# Editing a minibinder against a Bacillales regulator

The target is a predicted transcriptional regulator from Bacillales, or possibly one domain of it. Its binding site combines hydrophobic and charged helical surfaces with neighboring loops.

Target sequence: MPTLGERIKQLREQNNLTQKKLAEILGFKSVRAAQYIEADQRGLDHLSIIILADYFDVSLDYLVGRSDDPRRH

Starting design, a 90-residue minibinder: DAETRAFARRLVREVARRLGVDLDDPDARSQAETSVEVLLKMLRRALREYLRAVGKPRASAGDRREVRRRNRGLPREAATLRFRRFLAGD

Backbone model:
């Protein structure tokens, strides 16, 4: 099962976004925050997970690695 | 499309003006633009859920109120969180 960080990296790359853009989506100034998040060295609060799910238009279960189905229901 | 992007850019200028963000700073400009984009994506989801709820047979006024209530608060909380992160410099 992919980790949260691995799934976020996958979605970012599929959407041709930089780590700097990911940091901006979450409100961080530093690209380092995005790097830590994708490496599973920094966690995310539930609101940040919702921000990403809405941004990438995927289910929460897909984002946190509980499902391989990105569709929202 | 180009019209949607033009509208978003106008929103960015207004948001930046109200919040005192310096749009001559490229990083602050980019953050403001992304903030509007995030807001629009969250509102798009909220609208889809509302339309799905009211399109069901026999949807009640209570169901519509609950969807509206849930959708009003979440984008505002997200904007506040993201703005606090930006100000903190993390």
């Amino acid at each position: 099962m992919p980790t949260l960080g691995e799934r976020i990296k996958q979605l970012r790359e599929q959407n041709n976004l930089t780590q700097k853009k990911l940091a901006e989506i979450l409100g961080f100034k530093s690209v380092r925050a995005a790097q830590y998040i994708e490496a599973d060295q920094r966690g995310l609060d539930h609101l940040s997970i919702i921000i990403l799910a809405d941004y990438f238009d995927v289910s929460l279960d897909y984002l946190v690695g509980r499902s391989d189905d990105p569709r929202r229901h | 499309d180009a019209e949607t992007r033009a509208f978003a850019r106008r929103l960015v200028r207004e948001v930046a003006r109200r919040l005192g963000v310096d749009l001559d700073d490229p990083d602050a400009r980019s953050q403001a633009e992304t903030s509007v984009e995030v807001l629009l994506k969250m509102l798009r989801r909220a609208l889809r859920e509302y339309l799905r709820a009211v399109g069901k047979p026999r949807a009640s006024a209570g169901d519509r109120r609950e969807v509206r209530r849930r959708n009003r608060g979440l984008p505002r909380e997200a904007a506040t969180l993201r703005f606090r992160r930006f100000l903190a410099g993390d």

The binder's helix 2 runs along target K21, E24, I25, D54 and Y55, while helix 3 meets target L47, I51 and the G27–K29 loop. All structures and binding effects here come from computation, and none is measured in a laboratory.

Every edit is in the binder. Each mutant is built on and compared with the reference, the best design so far.

## R82F

Q: What happens when phenylalanine replaces arginine in helix 3?

A: The mutant is predicted to bind far better and becomes the reference. R82 hydrogen-bonds to the backbone of target E24 and I25. F82 gives up those bonds but still lies against target L26, G27 and I51, and binder D90 gains backbone hydrogen bonds to target K29 and S30. This largely nonpolar patch may suit an uncharged residue better.

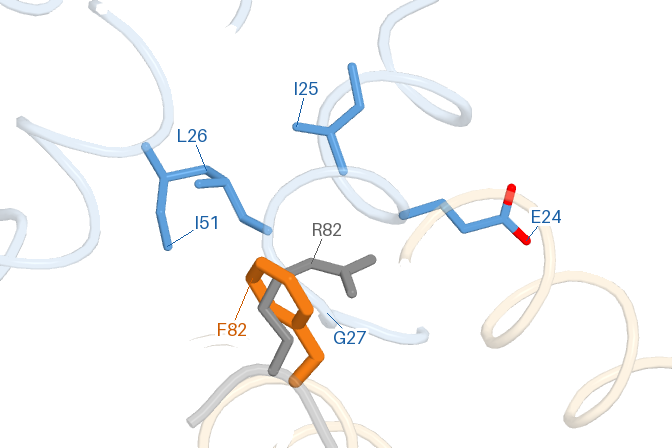
R82F beside target E24, I25, L26, G27 and I51, with the old side chain gray, the new one orange and target residues blue. The close-ups each come from a single predicted structure, whose polar contacts are dashed; the discussion ignores those that don't recur across predictions.

## T34E, E37M and F86N

Q: How do two edits in helix 2 combine with one in helix 3?

A: They are computed to be strongly unfavorable. In the reference, T34 hydrogen-bonds to target K21 and E24, E37 pairs with K21 and bonds to Y55, and F86 meets target G27 and K29. The mutant has no reliable modelled placement, so its contacts and each edit's share remain unknown.

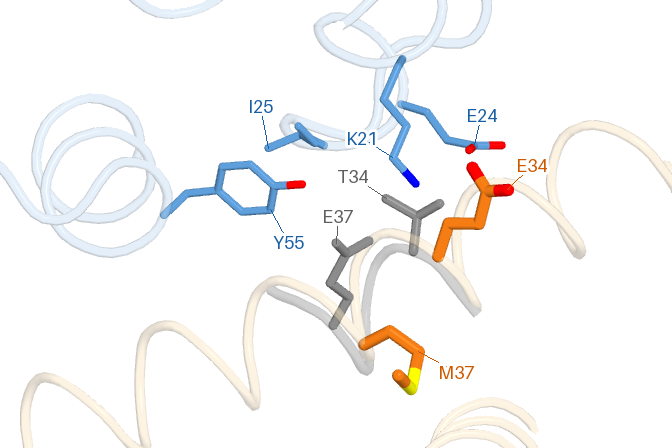
T34E and E37M near target K21, E24, I25 and Y55, with the mutant overlaid on the reference pose.

## R85Y

Q: What does tyrosine do at position 85 of helix 3?

A: It underperforms badly in silico. R85 forms a salt bridge with target D45 and hydrogen bonds to S48 and the L26 backbone. Y85 instead meets target G27 and K29, while binder R84 takes over the L26 bond and binder L74 and A78 leave target L47 and I51. Without R85's polar contacts, the helix appears to shift.

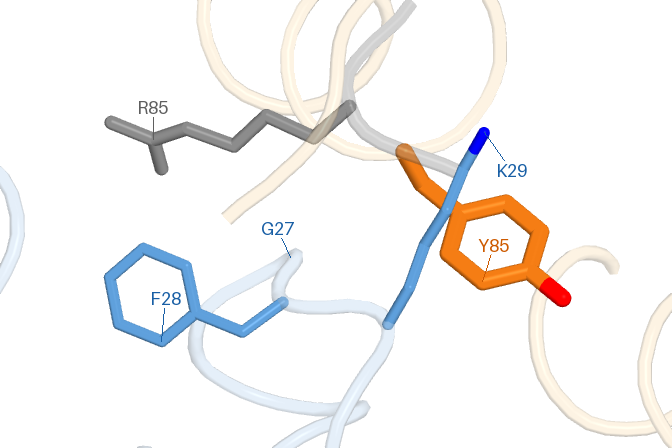
R85Y near target G27, F28 and K29, with the old binder overlaid on the new pose.

## Q31D

Q: How does aspartate compare with glutamine at position 31 of helix 2?

A: The mutant is predicted to bind much worse. Q31 hydrogen-bonds to the backbone of target E24, whereas D31 forms a salt bridge with target K29. Binder S30 and T34 also lose their hydrogen bonds to target E24, and T34 its bond to K21. The new charge pair apparently cannot repay the loss of that network.

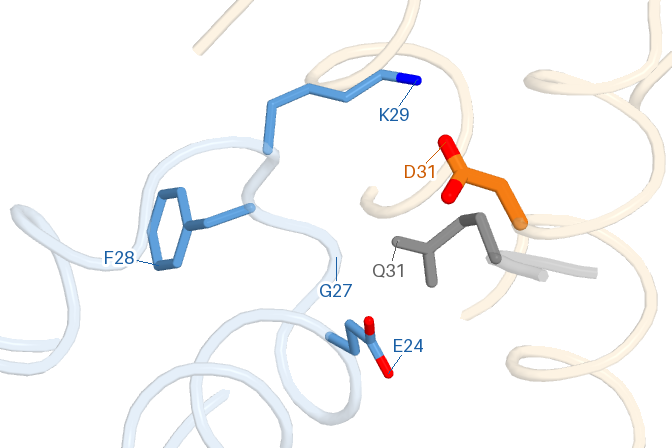
Q31D with target E24, G27, F28 and K29.

## S30R, V36L and F86W

Q: What follows from enlarging these side chains in helices 2 and 3?

A: The combination is computed to be unfavorable. Binder R30 touches target E24 without serine's hydrogen bond, and T34 loses its bonds to target K21 and E24. Position 36 stays clear of the target, and W86 keeps phenylalanine's contacts. The lost bonds are a plausible cause, but no edit is isolated.

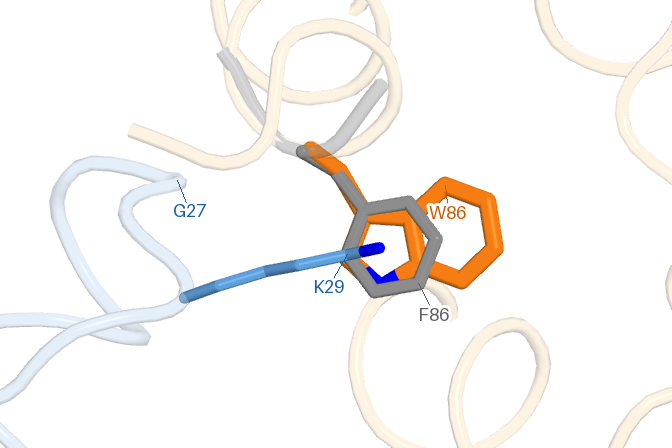
F86W beside target G27 and K29.

## Q31R

Q: What about a positive charge at position 31?

A: This mutant underperforms in silico by a wide margin. R31 bonds to the backbone of target G27 instead of E24, and binder S30 and T34 again lose their hydrogen bonds. Since opposite charges give similar results, glutamine's reach and bonding geometry probably matter more than charge.

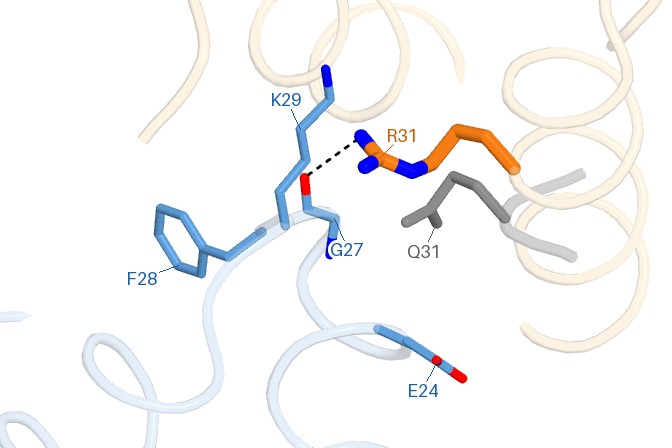
Q31R with target E24, G27, F28 and K29.

## A78L

Q: What does a larger hydrophobic residue do at position 78 of helix 3?

A: It is predicted to bind worse. A78 rests on target I51, and L78 reaches both I51 and L47. However, binder L74 and L81 lose touch with L47, suggesting that the extra bulk crowds out its neighbors.

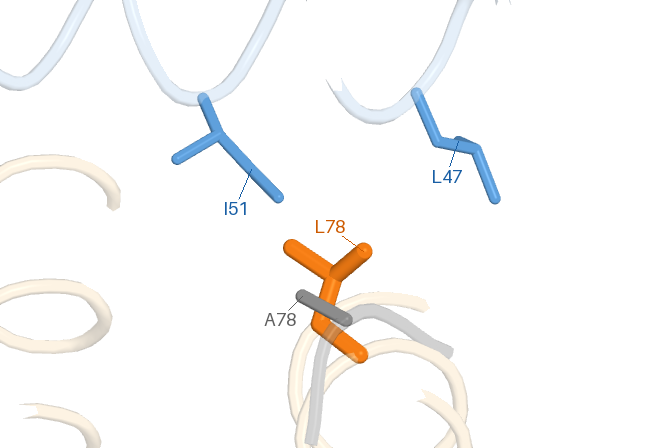
A78L against target L47 and I51.

## F82Q, F86W and G89D

Q: How does the binder respond to these edits toward its C-terminus?

A: The computed effect is highly unfavorable. Q82 gains a hydrogen bond to the backbone of target I25 but leaves L26, and W86 loses contact with target K29. D89, like glycine, only grazes K29. Binder D90 also lets go of target F28 and its K29 backbone bond. The grip on the loop seems to loosen, though no single edit can be blamed.

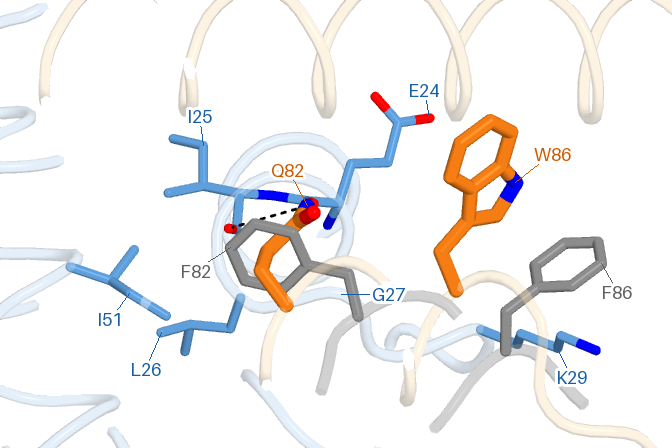
F82Q and F86W with target E24, I25, L26, G27, K29 and I51.

## V38Y

Q: How does tyrosine fare in the middle of helix 2?

A: The mutant is predicted to bind far worse. V38 nestles against target I25 and Y55. Y38 leaves I25, reaches I51 and hydrogen-bonds to D54, while binder L74 and A78 lose their hydrophobic contacts. The ring may be too large, displacing helix 3.

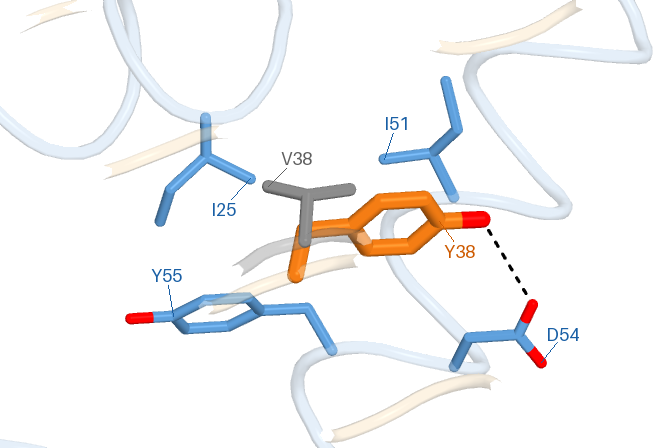
V38Y among target I25, I51, D54 and Y55.

## R85H

Q: What changes with histidine at position 85?

A: The mutant heavily underperforms in silico. H85 touches only target K29, and binder R84 takes over the bonds to target L26 and S48. As with tyrosine, binder L74 and A78 disengage. Short and mostly neutral, histidine probably cannot supply the reach and charge that suit target D45.

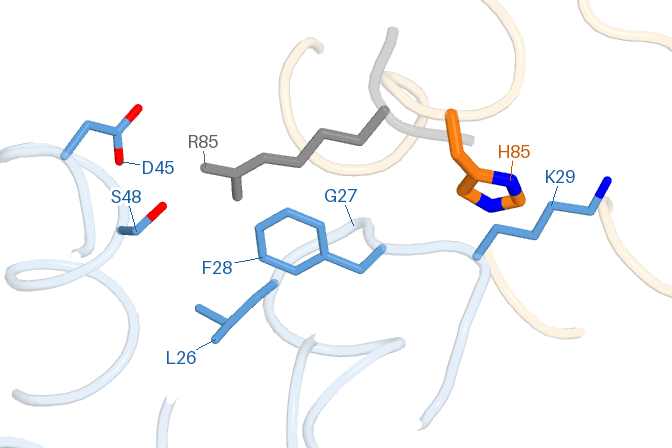
R85H with target L26, G27, F28, K29, D45 and S48.

## R44K, P75L and F82I

Q: What comes of one edit in helix 2 and two in helix 3?

A: This mutant is predicted to bind better and becomes the reference, carrying all three edits forward. Positions 44 and 75 have no lasting target contact before or after. I82 keeps only target G27 of phenylalanine's partners, while binder V38 gains target I51 and L74 loses L47. These contacts do not explain the gain. Replacing proline might steady helix 3, but that edit is not tested alone.

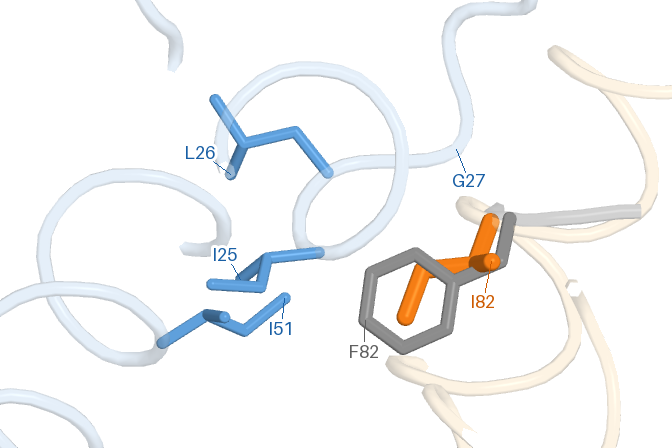
F82I near target I25, L26, G27 and I51.

## R45V

Q: What happens when valine replaces this helix 2 arginine?

A: Predicted binding is about unchanged, so the reference stays. V45 gives up the salt bridge to target D54 but still touches it, and also meets target R72. That charge pair seems dispensable.

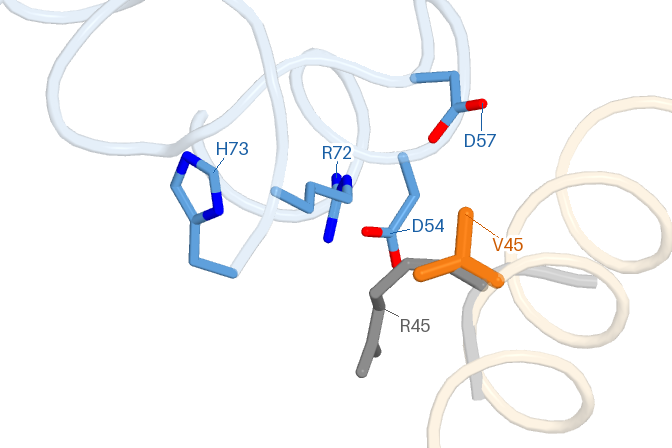
R45V with target D54, D57, R72 and H73.

## R52F

Q: And phenylalanine farther along helix 2?

A: The edit is computed to be roughly neutral and is not kept. R52 hydrogen-bonds to the backbone of target H73, whereas F52 makes no stable contact. A bond to the target's possibly mobile last residue may be worth little.

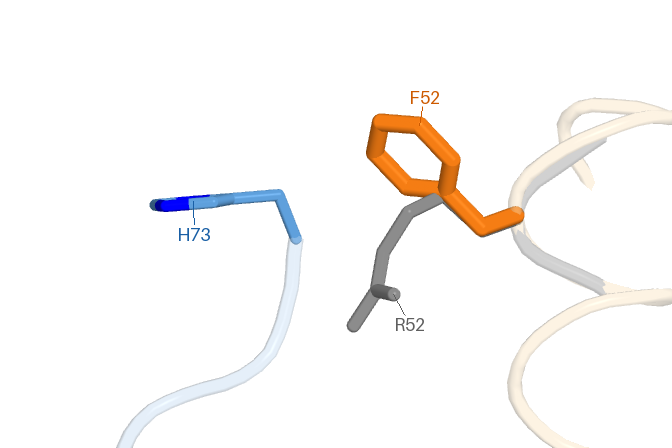
R52F near target H73.

## I82S

Q: How does a small polar residue fare at position 82?

A: It performs about equally in silico, and the reference keeps isoleucine. I82 lies against target G27, while S82 only brushes L26 and G27. Bulk seems unnecessary here, so the earlier gain from R82F may owe more to removing arginine than to adding a ring.

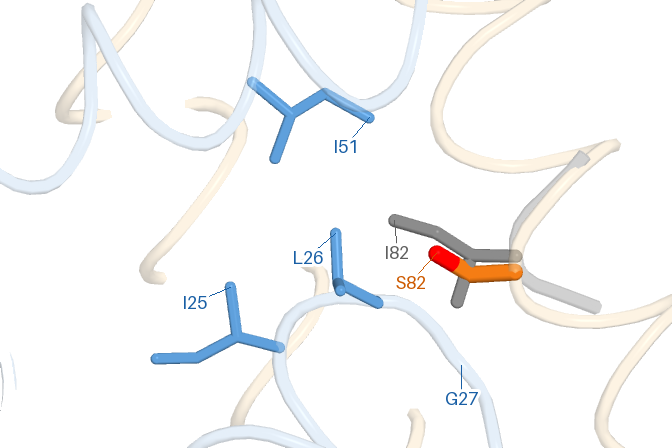
I82S near target I25, L26, G27 and I51.

## T34Q, V38I and R48K

Q: What do three chemically similar replacements do to helix 2?

A: Together they are predicted to bind much worse. Q34 keeps the hydrogen bond to target K21 but loses E24. I38 retains target I25 but not I51 or Y55, and K48 loses arginine's salt bridge to target D57. Binder S30 and E37 also lose polar contacts. This face seems to need a precise fit, though the edits' effects cannot be separated.

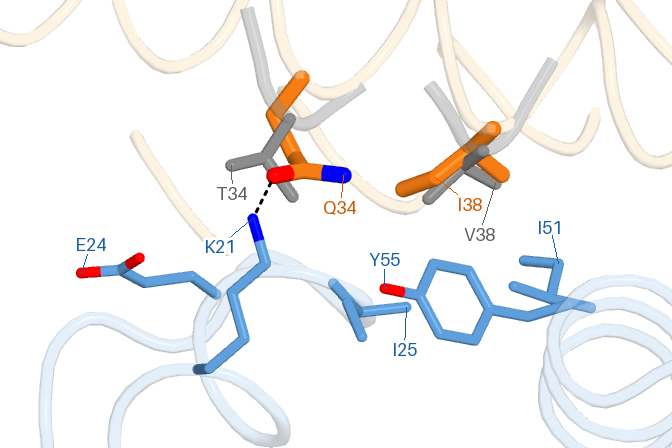
T34Q and V38I with target K21, E24, I25, I51 and Y55.

## S30A, Q31N and E77K

Q: What if positions 30 and 31 shrink while 77 reverses charge?

A: The mutant underperforms in silico. A30 has no hydroxyl to offer target E24, and N31 loses the E24 backbone bond, only skimming target G27. Binder T34's hydrogen bonds disappear too. Position 77 remains at the fringe of target L47, so the disrupted helix 2 network is the likelier cause.

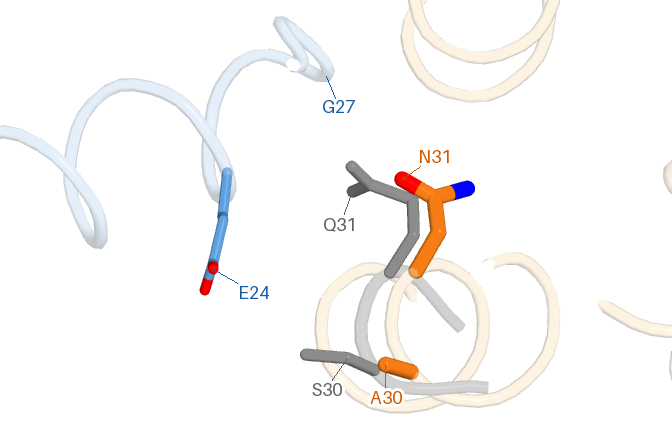
Q31N and S30A near target E24 and G27.

## E77D

Q: What does shortening this helix 3 acid do?

A: Computed binding hardly moves, and the reference stands. Both side chains make only glancing contact with target L47, consistent with a peripheral position.

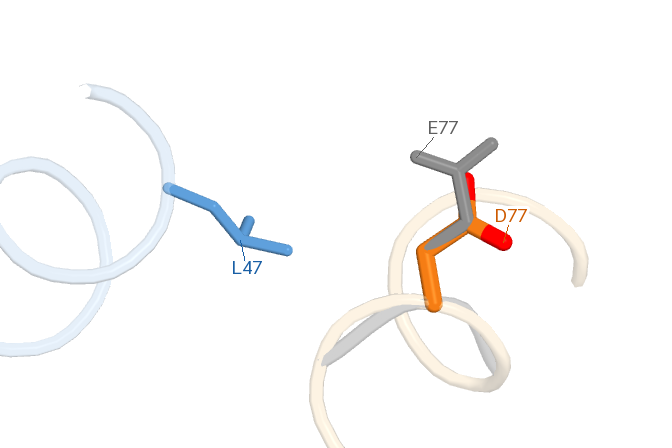
E77D near target L47.

## A78I, R85I and G89Q

Q: How do two isoleucines in helix 3 and a glutamine in the tail behave?

A: They are computed to be very unfavorable, and the mutant has no dependable pose. The edits enlarge A78 beside target I51, remove R85's charge beside target D45 and replace a glycine near target K29. Earlier single edits make positions 78 and 85 suspects, without settling the matter.

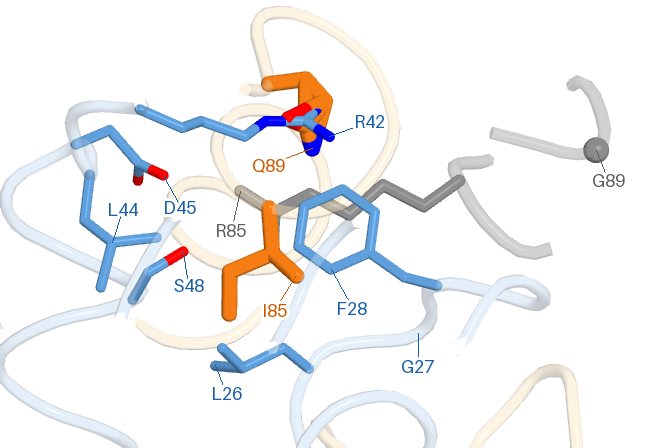
R85I and G89Q near target L26, G27, F28, R42, D45 and S48, with the mutant overlaid on the reference pose.

## S30R, Q31R and G89D

Q: What results from paired arginines in helix 2 and an acid in the tail?

A: The mutant is predicted to bind worse. R30 trades a hydrogen bond for a salt bridge with target E24, R31 moves its backbone bond from target E24 to F28, and D89 remains marginal. Binder T34 again loses its hydrogen bonds, and D90 leaves target F28. The added salt bridge seems insufficient compensation.

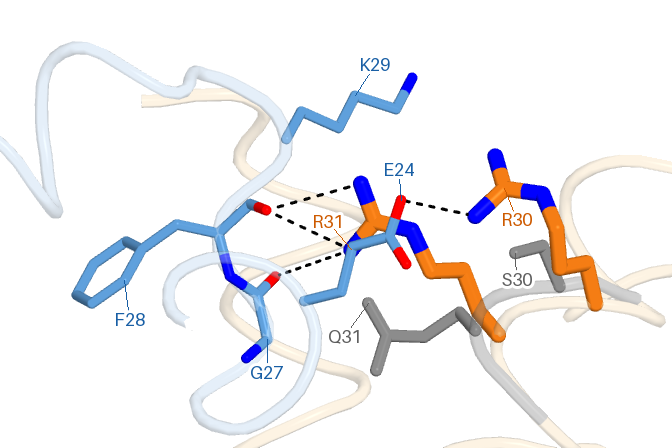
Q31R and S30R with target E24, G27, F28 and K29.

## What this target wants

The best design overall is the R44K, P75L and F82I mutant. It differs from the start by R44K, P75L and R82I, and is predicted to bind far better, with a confidently modelled interface.

Final design: DAETRAFARRLVREVARRLGVDLDDPDARSQAETSVEVLLKMLKRALREYLRAVGKPRASAGDRREVRRRNRGLLREAATLIFRRFLAGD

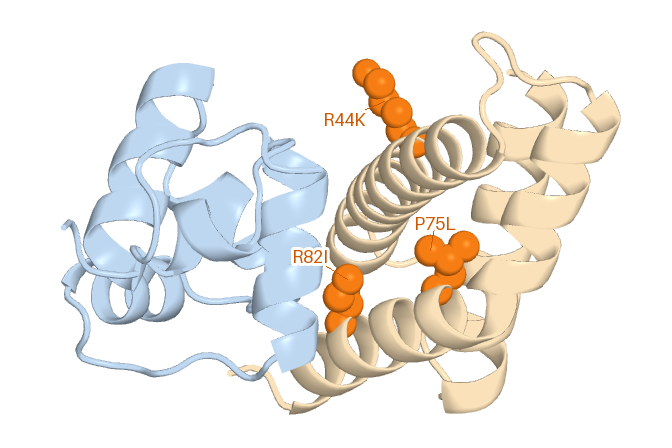
The final complex, with the target pale blue, the binder pale orange and side chains that differ from the start as orange spheres.

On helix 2, the predictions favor neutral hydrogen-bonding residues, binder S30, Q31 and T34, around target E24 and K21. Binder E37 supplies a negative charge for K21, and compact V38 fits among target I25, I51 and Y55. On helix 3, they favor small A78 against target I51 and, with particularly clear support, long, positive R85 reaching target D45, S48 and the L26 backbone. Binder F86 and D90 hold the target's loop, though neither is tested alone.

Position 82 fares better with phenylalanine than arginine, and serine matches isoleucine there. Binder positions 45, 52 and 77 tolerate the single edits tried. The predictions argue against charge at 31, extra bulk at 38 or 78, replacing R85, and gaining a new contact at the expense of the hydrogen bonds around target E24.